# Fitting a minibinder to an orphan lipoprotein

How does a small helical protein grip a surface where oily and polar groups lie side by side? This site, on an orphan lipoprotein from Pseudoalteromonas ulvae, mixes glutamines, serines and arginines with aliphatic and aromatic side chains. Covering nonpolar surface usually pays, while burying a polar group costs it its hydrogen bonds to water.

The target sequence is: MPRFIPLLSSLFILSACNATLTPEQQAEVEKLSACDKINALVKGYSNEFNGLKSQKVTNKYADIWQAKYQLVGDRCQISQFSGQQLAYQCQKGFNNQVDALENYKEAVAFTQACLSPDNWKMEQVSNGQSVRTNFHLENFPIISIHSGKTLAKMNNTWSTSFQVGAQPTSYAK

The starting binder, 76 residues long, is: NDKEEKLTAERFTFLFNQMVEDIAFDAGSDPKKLVKDLKKLAKQYEKAIKSSDNKNGVFEKLYEILLELIKKYENQ

The predicted pose of the binder on its target:
Amino acid sequence: MPRFIPLLSSLFILSACNATLTPEQQAEVEKLSACDKINALVKGYSNEFNGLKSQKVTNKYADIWQAKYQLVGDRCQISQFSGQQLAYQCQKGFNNQVDALENYKEAVAFTQACLSPDNWKMEQVSNGQSVRTNFHLENFPIISIHSGKTLAKMNNTWSTSFQVGAQPTSYAK
Amino acid sequence: NDKEEKLTAERFTFLFNQMVEDIAFDAGSDPKKLVKDLKKLAKQYEKAIKSSDNKNGVFEKLYEILLELIKKYENQ
């Protein structure tokens, strides 16, 4: 058998070392499909995402971890605010609506392809320039994908987000 | 230390932005519902700030942004 396989492994390690993961851990993550990550997050929800969290930042208000897996953008986190349930969140910013919407459509597509064989229900809702797709299955966390204009910034900034777990509006109830 | 404080601010700002965007989506084009739900979130931040010995921390800054959003949309 050829001895060229080790060289390819080294290249992957170098390209992925921008997080707290070891090179071996990063290589393991790079082998995962989007669906592998989604299934792991869904399964992990019931056990506080054990094994899916890395570097932690905490204070009296909340615990926030960097997430080991990325599904939208390259900065994803798992957090708990003020006694709420843990949730996984990714977000990526864009300078325009078209690029944000394209990323949203990609995320909906790979999530739908992953979840439809297991009878997850899908609901899409639009409000003005914002769009959201929710995936529902009884006794499982809601998976929510959103694109829209960022409200908290004065500039016309657009984003796409991917969430597993409690919706932020549930903390208001 | 400055590095830890910057990381903390970035991560809490990320969480805050997501909460606000979800509230905005649920409100749709109804500014009264938007303001009502932003005020509910502001009460949670107020409680968190009162239980803290870290004045002018990240939650105080995010609370001020929230009050500015409430003021902006009350006039619509």
């Amino acid at each position: 058998m050829p001895r060229f396989i080790p060289l390819l492994s080294s290249l992957f390690i170098l390209s992925a070392c921008n997080a707290t993961l070891t090179p071996e851990q990063q290589a393991e993550v790079e082998k995962l499909s989007a669906c592998d990550k989604i299934n792991a997050l869904v399964k992990g929800y019931s056990n506080e995402f054990n094994g899916l969290k890395s570097q932690k930042v905490t204070n009296k208000y909340a615990d926030i971890w960097q997430a080991k897996y990325q599904l939208v953008g390259d900065r994803c986190q798992i957090s708990q605010f003020s006694g709420q349930q843990l949730a996984y969140q990714c977000q990526k910013g864009f300078n325009n609506q078209v690029d944000a919407l394209e990323n949203y459509k990609e995320a909906v597509a790979f999530t739908q392809a992953c979840l439809s064989p297991d009878n997850w229900k899908m609901e899409q809702v639009s409000n003005g320039q914002s769009v959201r797709t929710n995936f529902h299955l009884e006794n499982f966390p809601i998976i929510s994908i959103h694109s829209g204009k960022t409200l908290a910034k004065m500039n016309n900034t657009w984003s796409t987000s991917f969430q597993v777990g409690a919706q932020p509006t549930s903390y208001a109830k | 230390n400055d590095k830890e404080e910057k990381l903390t601010a970035e991560r809490f700002t990320f969480l805050f932005n997501q909460m606000v965007e979800d509230i905005a989506f649920d409100a749709g084009s109804d500014p009264k519902k938007l303001v009502k739900d932003l005020k509910k979130l502001a009460k949670q931040y107020e409680k968190a700030i009162k239980s803290s010995d870290n004045k002018n921390g990240v939650f105080e800054k995010l609370y001020e942004i929230l009050l500015e959003l409430i003021k902006k949309y009350e006039n619509q």

All structures and changes in binding here are computed, and none is confirmed by measurement. Each mutant is made from the running best and compared with it. Residues belong to the binder unless marked as the target's.

## 1. F12W, E21F and A48R

Q: In your opinion, do F12W, E21F and A48R push affinity up or down?

A: Far down, by prediction, so the starting design stays. In it, Phe12 rests against target Asn59, Ala62 and Ile64, Glu21 hydrogen-bonds to the backbone of target Leu151, and Ala48 meets target Tyr61. Every replacement is bulkier, and a phenylalanine side chain cannot make that bond. Crowding or the lost bond may be responsible, but the mutant has no reliable bound model.

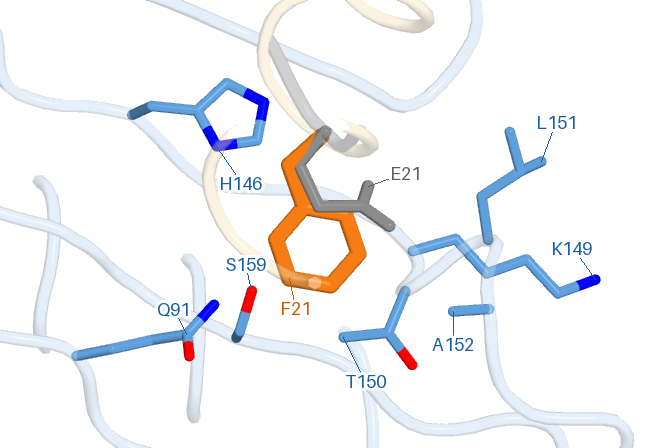
E21F is laid onto the earlier design's pose, with the old side chain gray, the new one orange, and target residues including Gln91, Thr150 and Leu151 blue. The close-ups each come from a single predicted structure, whose polar contacts are dashed; the text counts only contacts that most of the models share.

## 2. F14Q, S51Q and Y73L

Q: Is this binder improved by F14Q, S51Q and Y73L?

A: It appears not; predicted binding hardly changes, and the mutations are dropped. Gln14 gives up the ring's contacts with target Gln89 and Cys90 but hydrogen-bonds to the backbone of target Arg75, perhaps a fair exchange. Leu73 loses hold of target Leu151, and Gln51 finds no lasting partner.

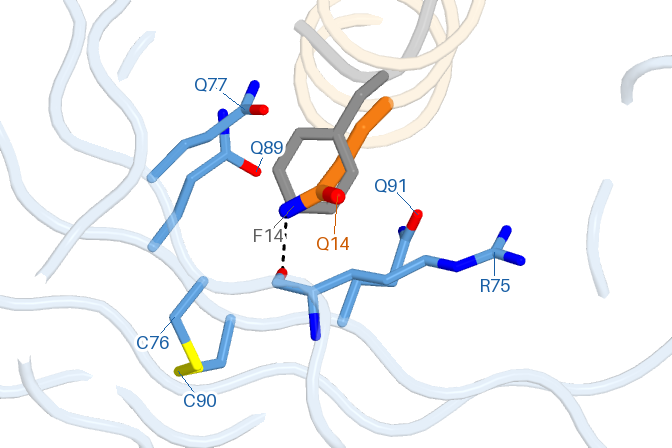
F14Q is shown beside target Arg75, Gln77, Gln89 and Gln91.

## 3. F12T and Y45I

Q: Is the F12T, Y45I mutant likely to gain or lose affinity?

A: Likely neither; predicted affinity holds, and the starting design stays. Thr12 replaces aromatic packing with a hydrogen bond to target Asn59, while Ile45 touches target Phe81 as the tyrosine does. Neither ring seems essential.

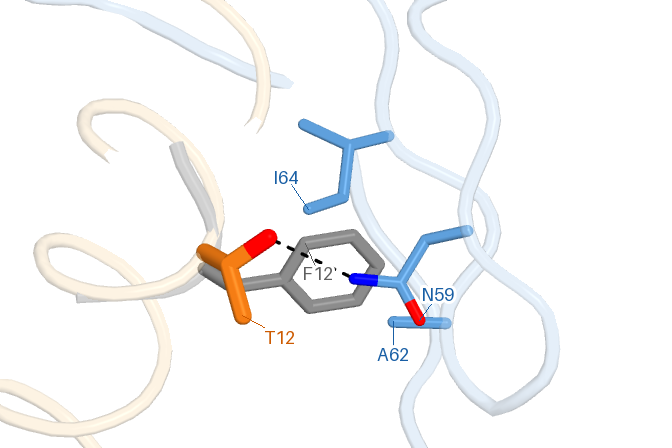
F12T is shown with target Asn59, Ala62 and Ile64.

## 4. L69F and Y73M

Q: How would you rate L69F with Y73M as a change to binding?

A: Very harmful, the prediction says, and the pair is discarded. Leu69 and Tyr73, on helix 3, both lean on target Leu151. Reshaping them may spoil that fit, although the mutant cannot be placed securely enough to tell.

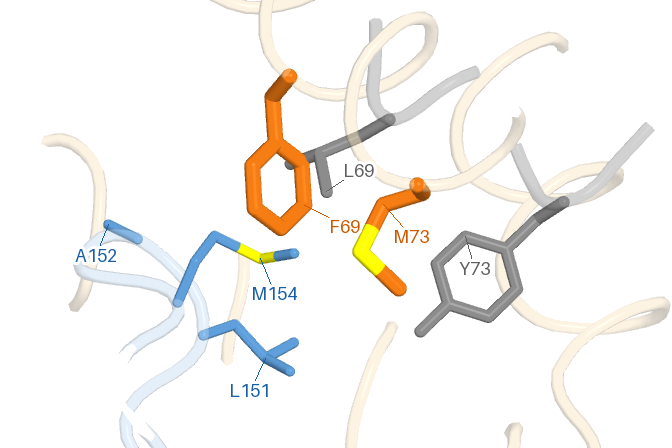
L69F and Y73M appear near target Leu151, Ala152 and Met154.

## 5. F14M and Q18M

Q: Is the F14M, Q18M mutant going to bind the target worse?

A: No, it is predicted to bind better and becomes the running best. On helix 1, Met14 keeps the phenylalanine's partners, while Met18 reaches beyond target Gln89 to target Gln91, Ser161 and Gln163. Arg11 also gains hydrogen bonds. Flexible, nonpolar methionine may mould itself to these strands, whose polar side chains also offer carbon to pack against, but neither mutation can be credited alone.

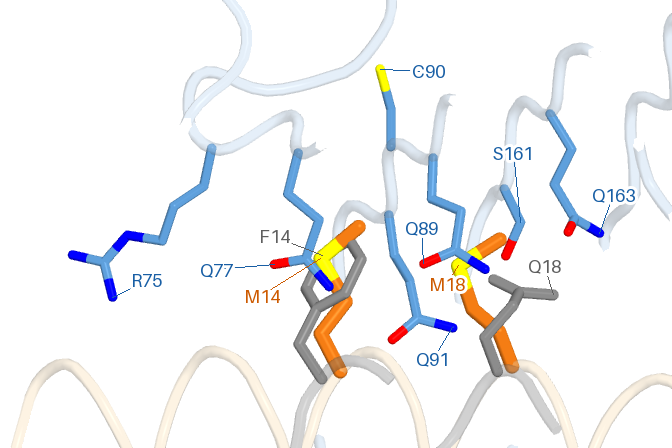
F14M and Q18M are shown with target Gln77, Gln89, Gln91, Ser161 and Gln163.

## 6. M18Q, M19Q and L41F

Q: Which way do you think M18Q, M19Q and L41F move affinity?

A: Down, by prediction, so they are left behind. Gln18 hydrogen-bonds to target Ser161 but loses target Gln91 and Gln163. Gln19 exchanges target Tyr171 for a bond to target Gln84, and Phe41 meets target Phe81. The new polar bonds may not repay the lost methionine packing.

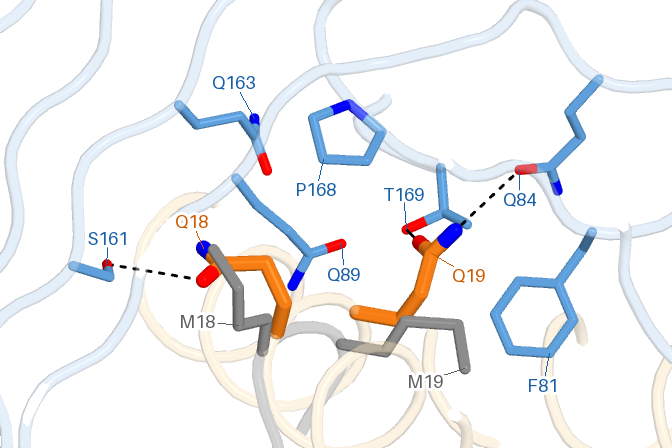
M18Q and M19Q appear among target Phe81, Gln84, Gln89 and Ser161.

## 7. F25L

Q: Does F25L improve the binder?

A: It appears not; modelled binding worsens, so Phe25 stays. Near the end of helix 1, its ring lies against target Val125 and Arg132, whereas leucine touches target Ser130 and Arg132. A broad, flat face probably covers this patch better than a branched chain.

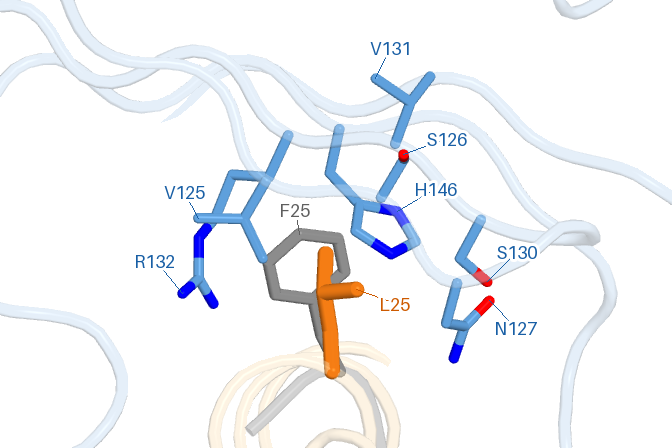
F25L is shown with target Val125, Ser130, Arg132 and His146.

## 8. R11W

Q: Would you expect the R11W mutant to gain or lose affinity?

A: Neither; computed affinity is about level, and the mutation is not kept. Tryptophan adds packing against target Val57 and Gln66 but forfeits arginine's side-chain hydrogen bonds to target Gln77 and the nearby target backbone. Gain and loss may cancel.

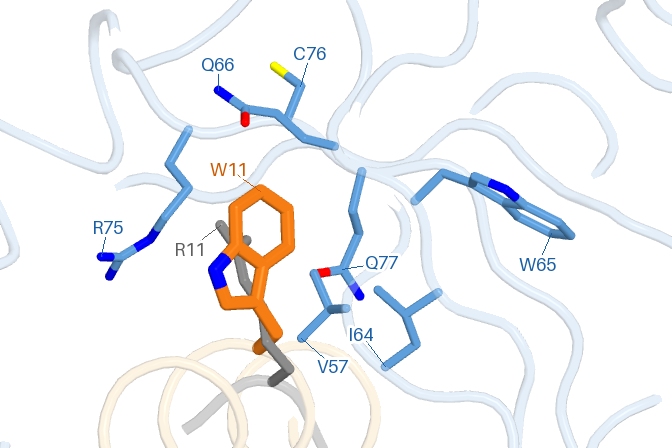
R11W appears beside target Val57, Ile64, Gln66 and Arg75.

## 9. R11L

Q: How do you rate R11L as a modification?

A: Beneficial, by prediction, and it joins the running best. Leucine gives up the same hydrogen bonds and sits against target Val57, Ile64, Gln66, Arg75 and Gln77. Nearby Leu7 now meets target Gln55, Val57 and Gln66. Since tryptophan brings no gain, size may matter as well as oiliness, with a compact side chain letting this end of helix 1 settle.

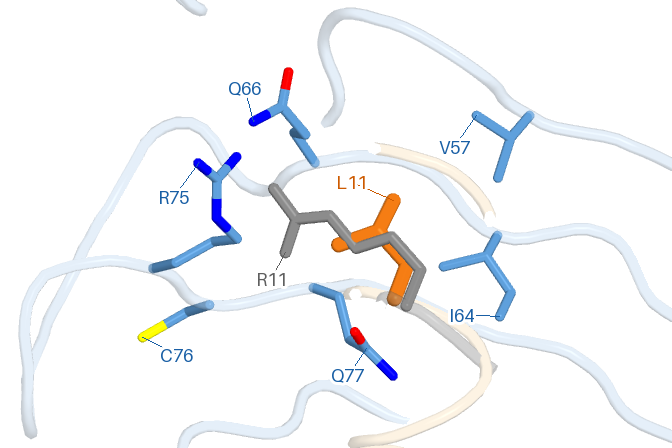
R11L appears beside target Val57, Ile64, Gln66 and Gln77.

## 10. M18Q, V20K and F25N

Q: Will the M18Q, V20K, F25N mutant bind worse?

A: Yes, far worse by prediction, and it is set aside. In the running best, Met18 covers target glutamines, Val20 touches target Leu151, and Phe25 spreads across target Val125, Arg132 and their neighbours. Making them all polar or charged plausibly removes too much nonpolar packing, though no trustworthy complex emerges to show it.

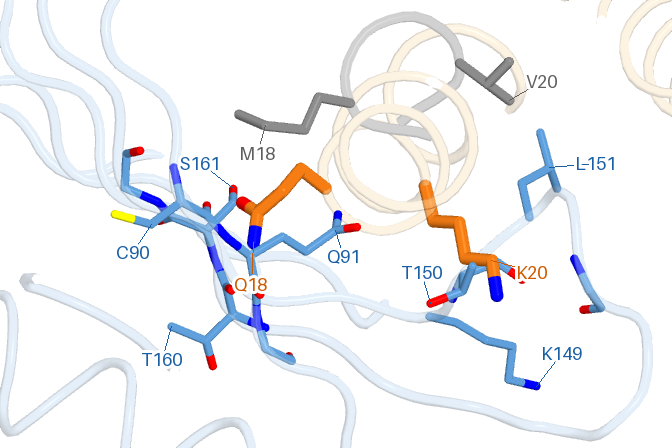
M18Q and V20K are laid onto the earlier design's pose near target Gln91, Leu151 and Ser161.

## 11. L15S

Q: What is your view: does L15S send affinity up or down?

A: Neither direction, the prediction suggests, so Leu15 stays. Serine loses target Ile64, keeps target Phe81 and hydrogen-bonds to target Gln77. A small polar group seems acceptable here, perhaps because it finds a partner.

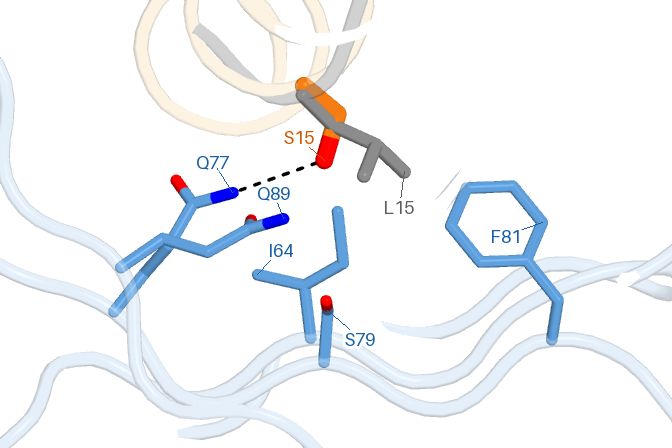
L15S is shown with target Ile64, Gln77 and Phe81.

## 12. E5L, E21D and S51I

Q: Is the binder improved by E5L, E21D and S51I?

A: It appears so; predicted binding strengthens, and all three are carried forward. The shorter Asp21 keeps glutamate's hydrogen bond to target Gln91 and swaps target Ser159 for the backbone of target Leu151. Ile51 still meets target Tyr61 but loses a backbone bond to target Lys60, and position 5 has no persistent contact before or after. Elsewhere, Asn17 gains target Thr150 and Glu68 gains target Met154. Asp21 may seat this side more snugly, but its share is not isolated.

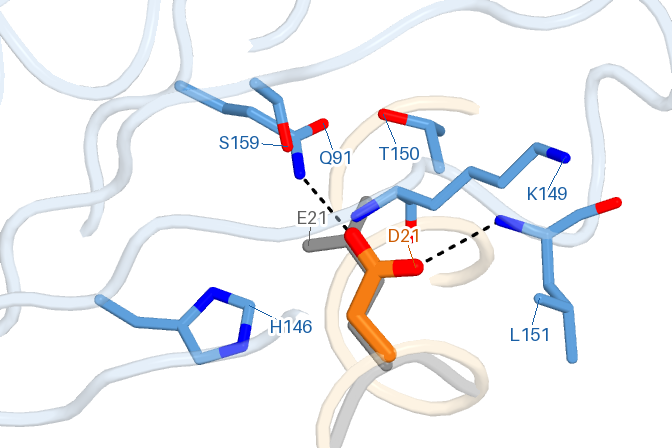
E21D is shown with target Gln91, Leu151 and Ser159.

## 13. F25W

Q: Is the F25W mutant likely to gain affinity or lose it?

A: Likely neither; affinity is expected to hold, and Phe25 remains. Tryptophan keeps phenylalanine's partners, including the backbone-mediated bond to target Asn127, and adds target Ser126. Set beside F25L, this suggests that an aromatic face matters while extra ring area adds little.

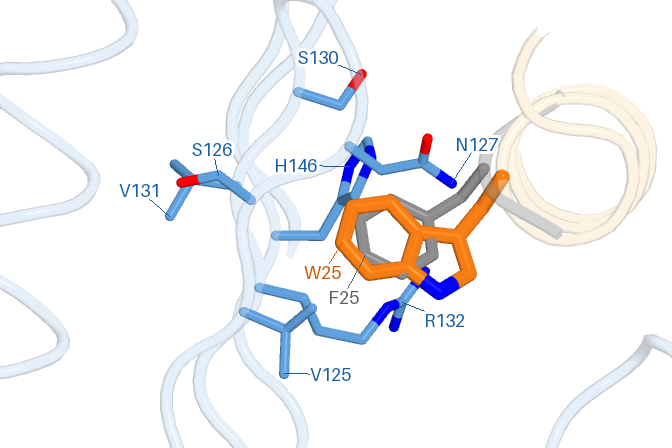
F25W appears with target Val125, Ser126, Asn127 and Arg132.

## 14. L15E, M18D and D21N

Q: What rating would you give L15E, M18D and D21N?

A: Severely harmful to predicted binding, so none is kept. Acids replace Leu15, which touches target Ile64 and Phe81, and Met18, which lies over target glutamines. Asn21 removes the charge from a hydrogen-bonding group. Stripping water from the new carboxylates is a plausible cost, but the mutant's placement is too uncertain to confirm it.

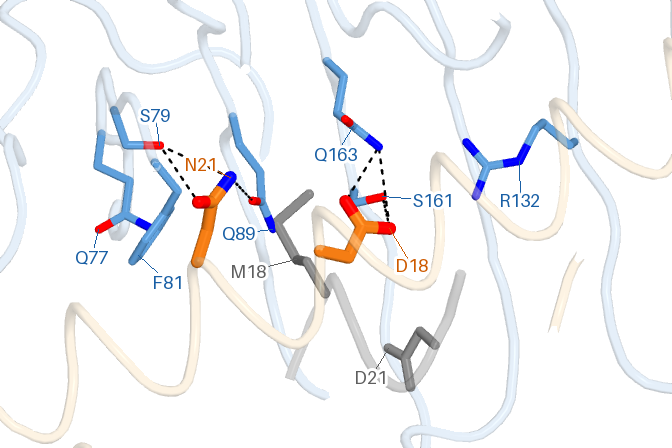
M18D and D21N are shown with target Gln89, Arg132, Ser161 and Gln163.

## 15. V20Y, D22T and Q44F

Q: Is the V20Y, D22T, Q44F mutant going to bind worse?

A: Yes, it is predicted to bind much worse, and the running best stands. Thr22 loses aspartate's salt bridge to target Arg132. Tyr20 keeps target Leu151 but not target Ala152, and Phe44 gains target Phe81 while losing a backbone bond to target Tyr61. Asp21 also lets go of target Gln91. The missing charge pair is a reasonable suspect, though the added bulk may contribute.

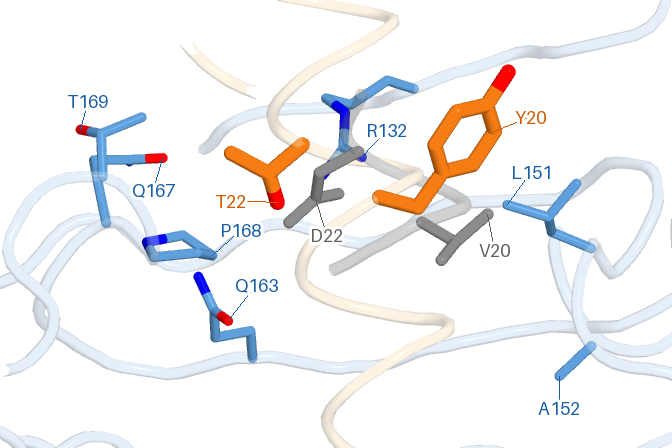
D22T and V20Y appear with target Arg132, Leu151, Ala152 and Pro168.

## 16. E10N

Q: Would you say E10N raises or lowers affinity?

A: Neither, it seems from the prediction, and Glu10 stays. Its salt bridge to target Arg75 dwindles to a glancing contact with asparagine. Charge pairs compete with water, so this one may be worth little, or new packing by Gln44 and Tyr45 against target Phe81 may compensate.

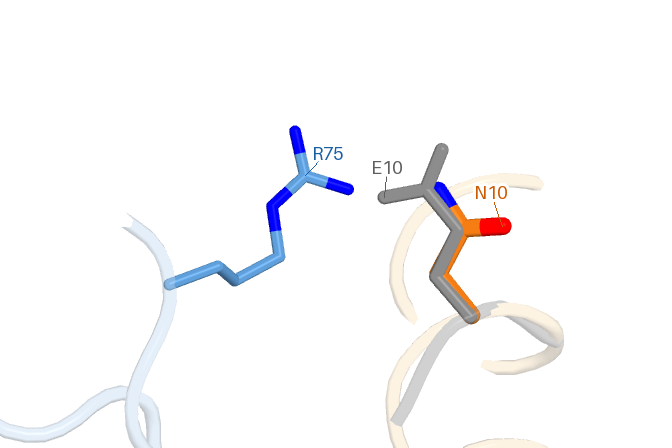
E10N is shown beside target Arg75.

## 17. M18L, I23L and L34V

Q: Do M18L, I23L and L34V make a better binder?

A: Apparently not; computed binding is much the same, and they are not adopted. Leu18 retains target Gln89 and Gln91 but loses target Gln163. Leu23 adds target Tyr171, while the shorter Val34 falls away from target Leu151. These swaps preserve nonpolar character, which may be why they are tolerated.

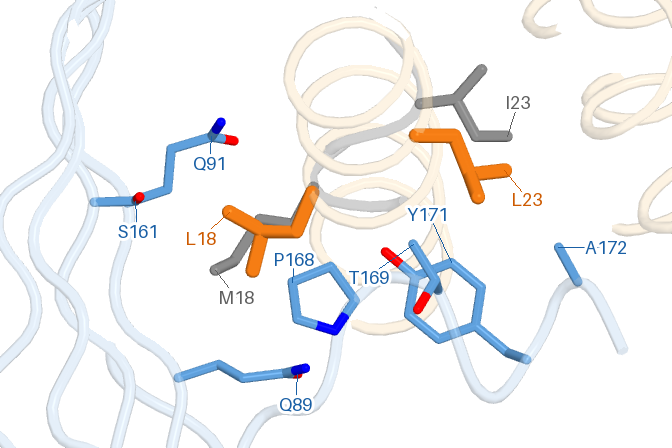
M18L and I23L appear with target Gln89, Gln91, Tyr171 and Ala172.

## What this target wants

The best design overall is mutant 12, which carries E5L, R11L, F14M, Q18M, E21D and S51I and is predicted to bind far better than the start.

Its sequence is: NDKELKLTAELFTMLFNMMVDDIAFDAGSDPKKLVKDLKKLAKQYEKAIKISDNKNGVFEKLYEILLELIKKYENQ

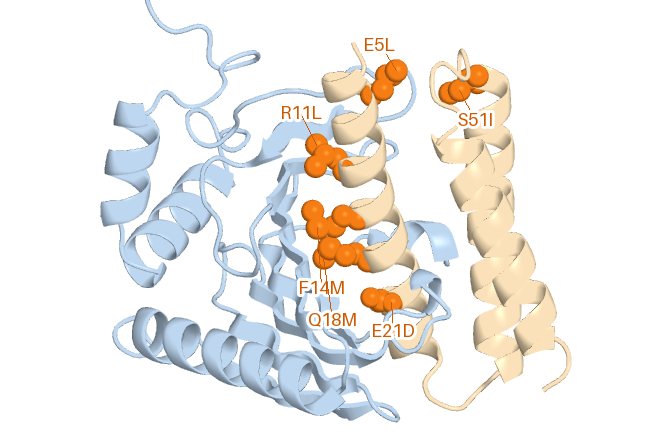
The final complex shows the target in pale blue and the binder in pale orange, with side chains that differ from the start as orange spheres.

The predictions favor an interface carried by helix 1, with nonpolar side chains laid across the target's strands. At position 11 they prefer leucine to arginine or tryptophan beside target Val57 and Ile64, the only gain traced to a single mutation. Methionines at 14 and 18 together suit the surface around target Gln89 and Gln91, and leucine seems acceptable at 18. Position 25 does best with an aromatic ring against target Val125 and Arg132.

The favored design also has an aspartate at 21, bonding to target Gln91 and the backbone of target Leu151, and another at 22, paired with target Arg132. Val20, Leu69 and Tyr73 gather around target Leu151. Support for these choices comes only from combined mutations, and Tyr73 is replaced in one mutant without evident cost. Positions 10, 12 and 15 appear more forgiving, each accepting a smaller, uncharged polar residue.

The predictions disfavor combinations that put charge or several polar groups onto the packing face in the middle of helix 1, that replace the acids at 21 or 22, or that bring bulkier side chains beside target Leu151. They reward side chains whose size and chemistry fit their patch more reliably than they reward extra contacts.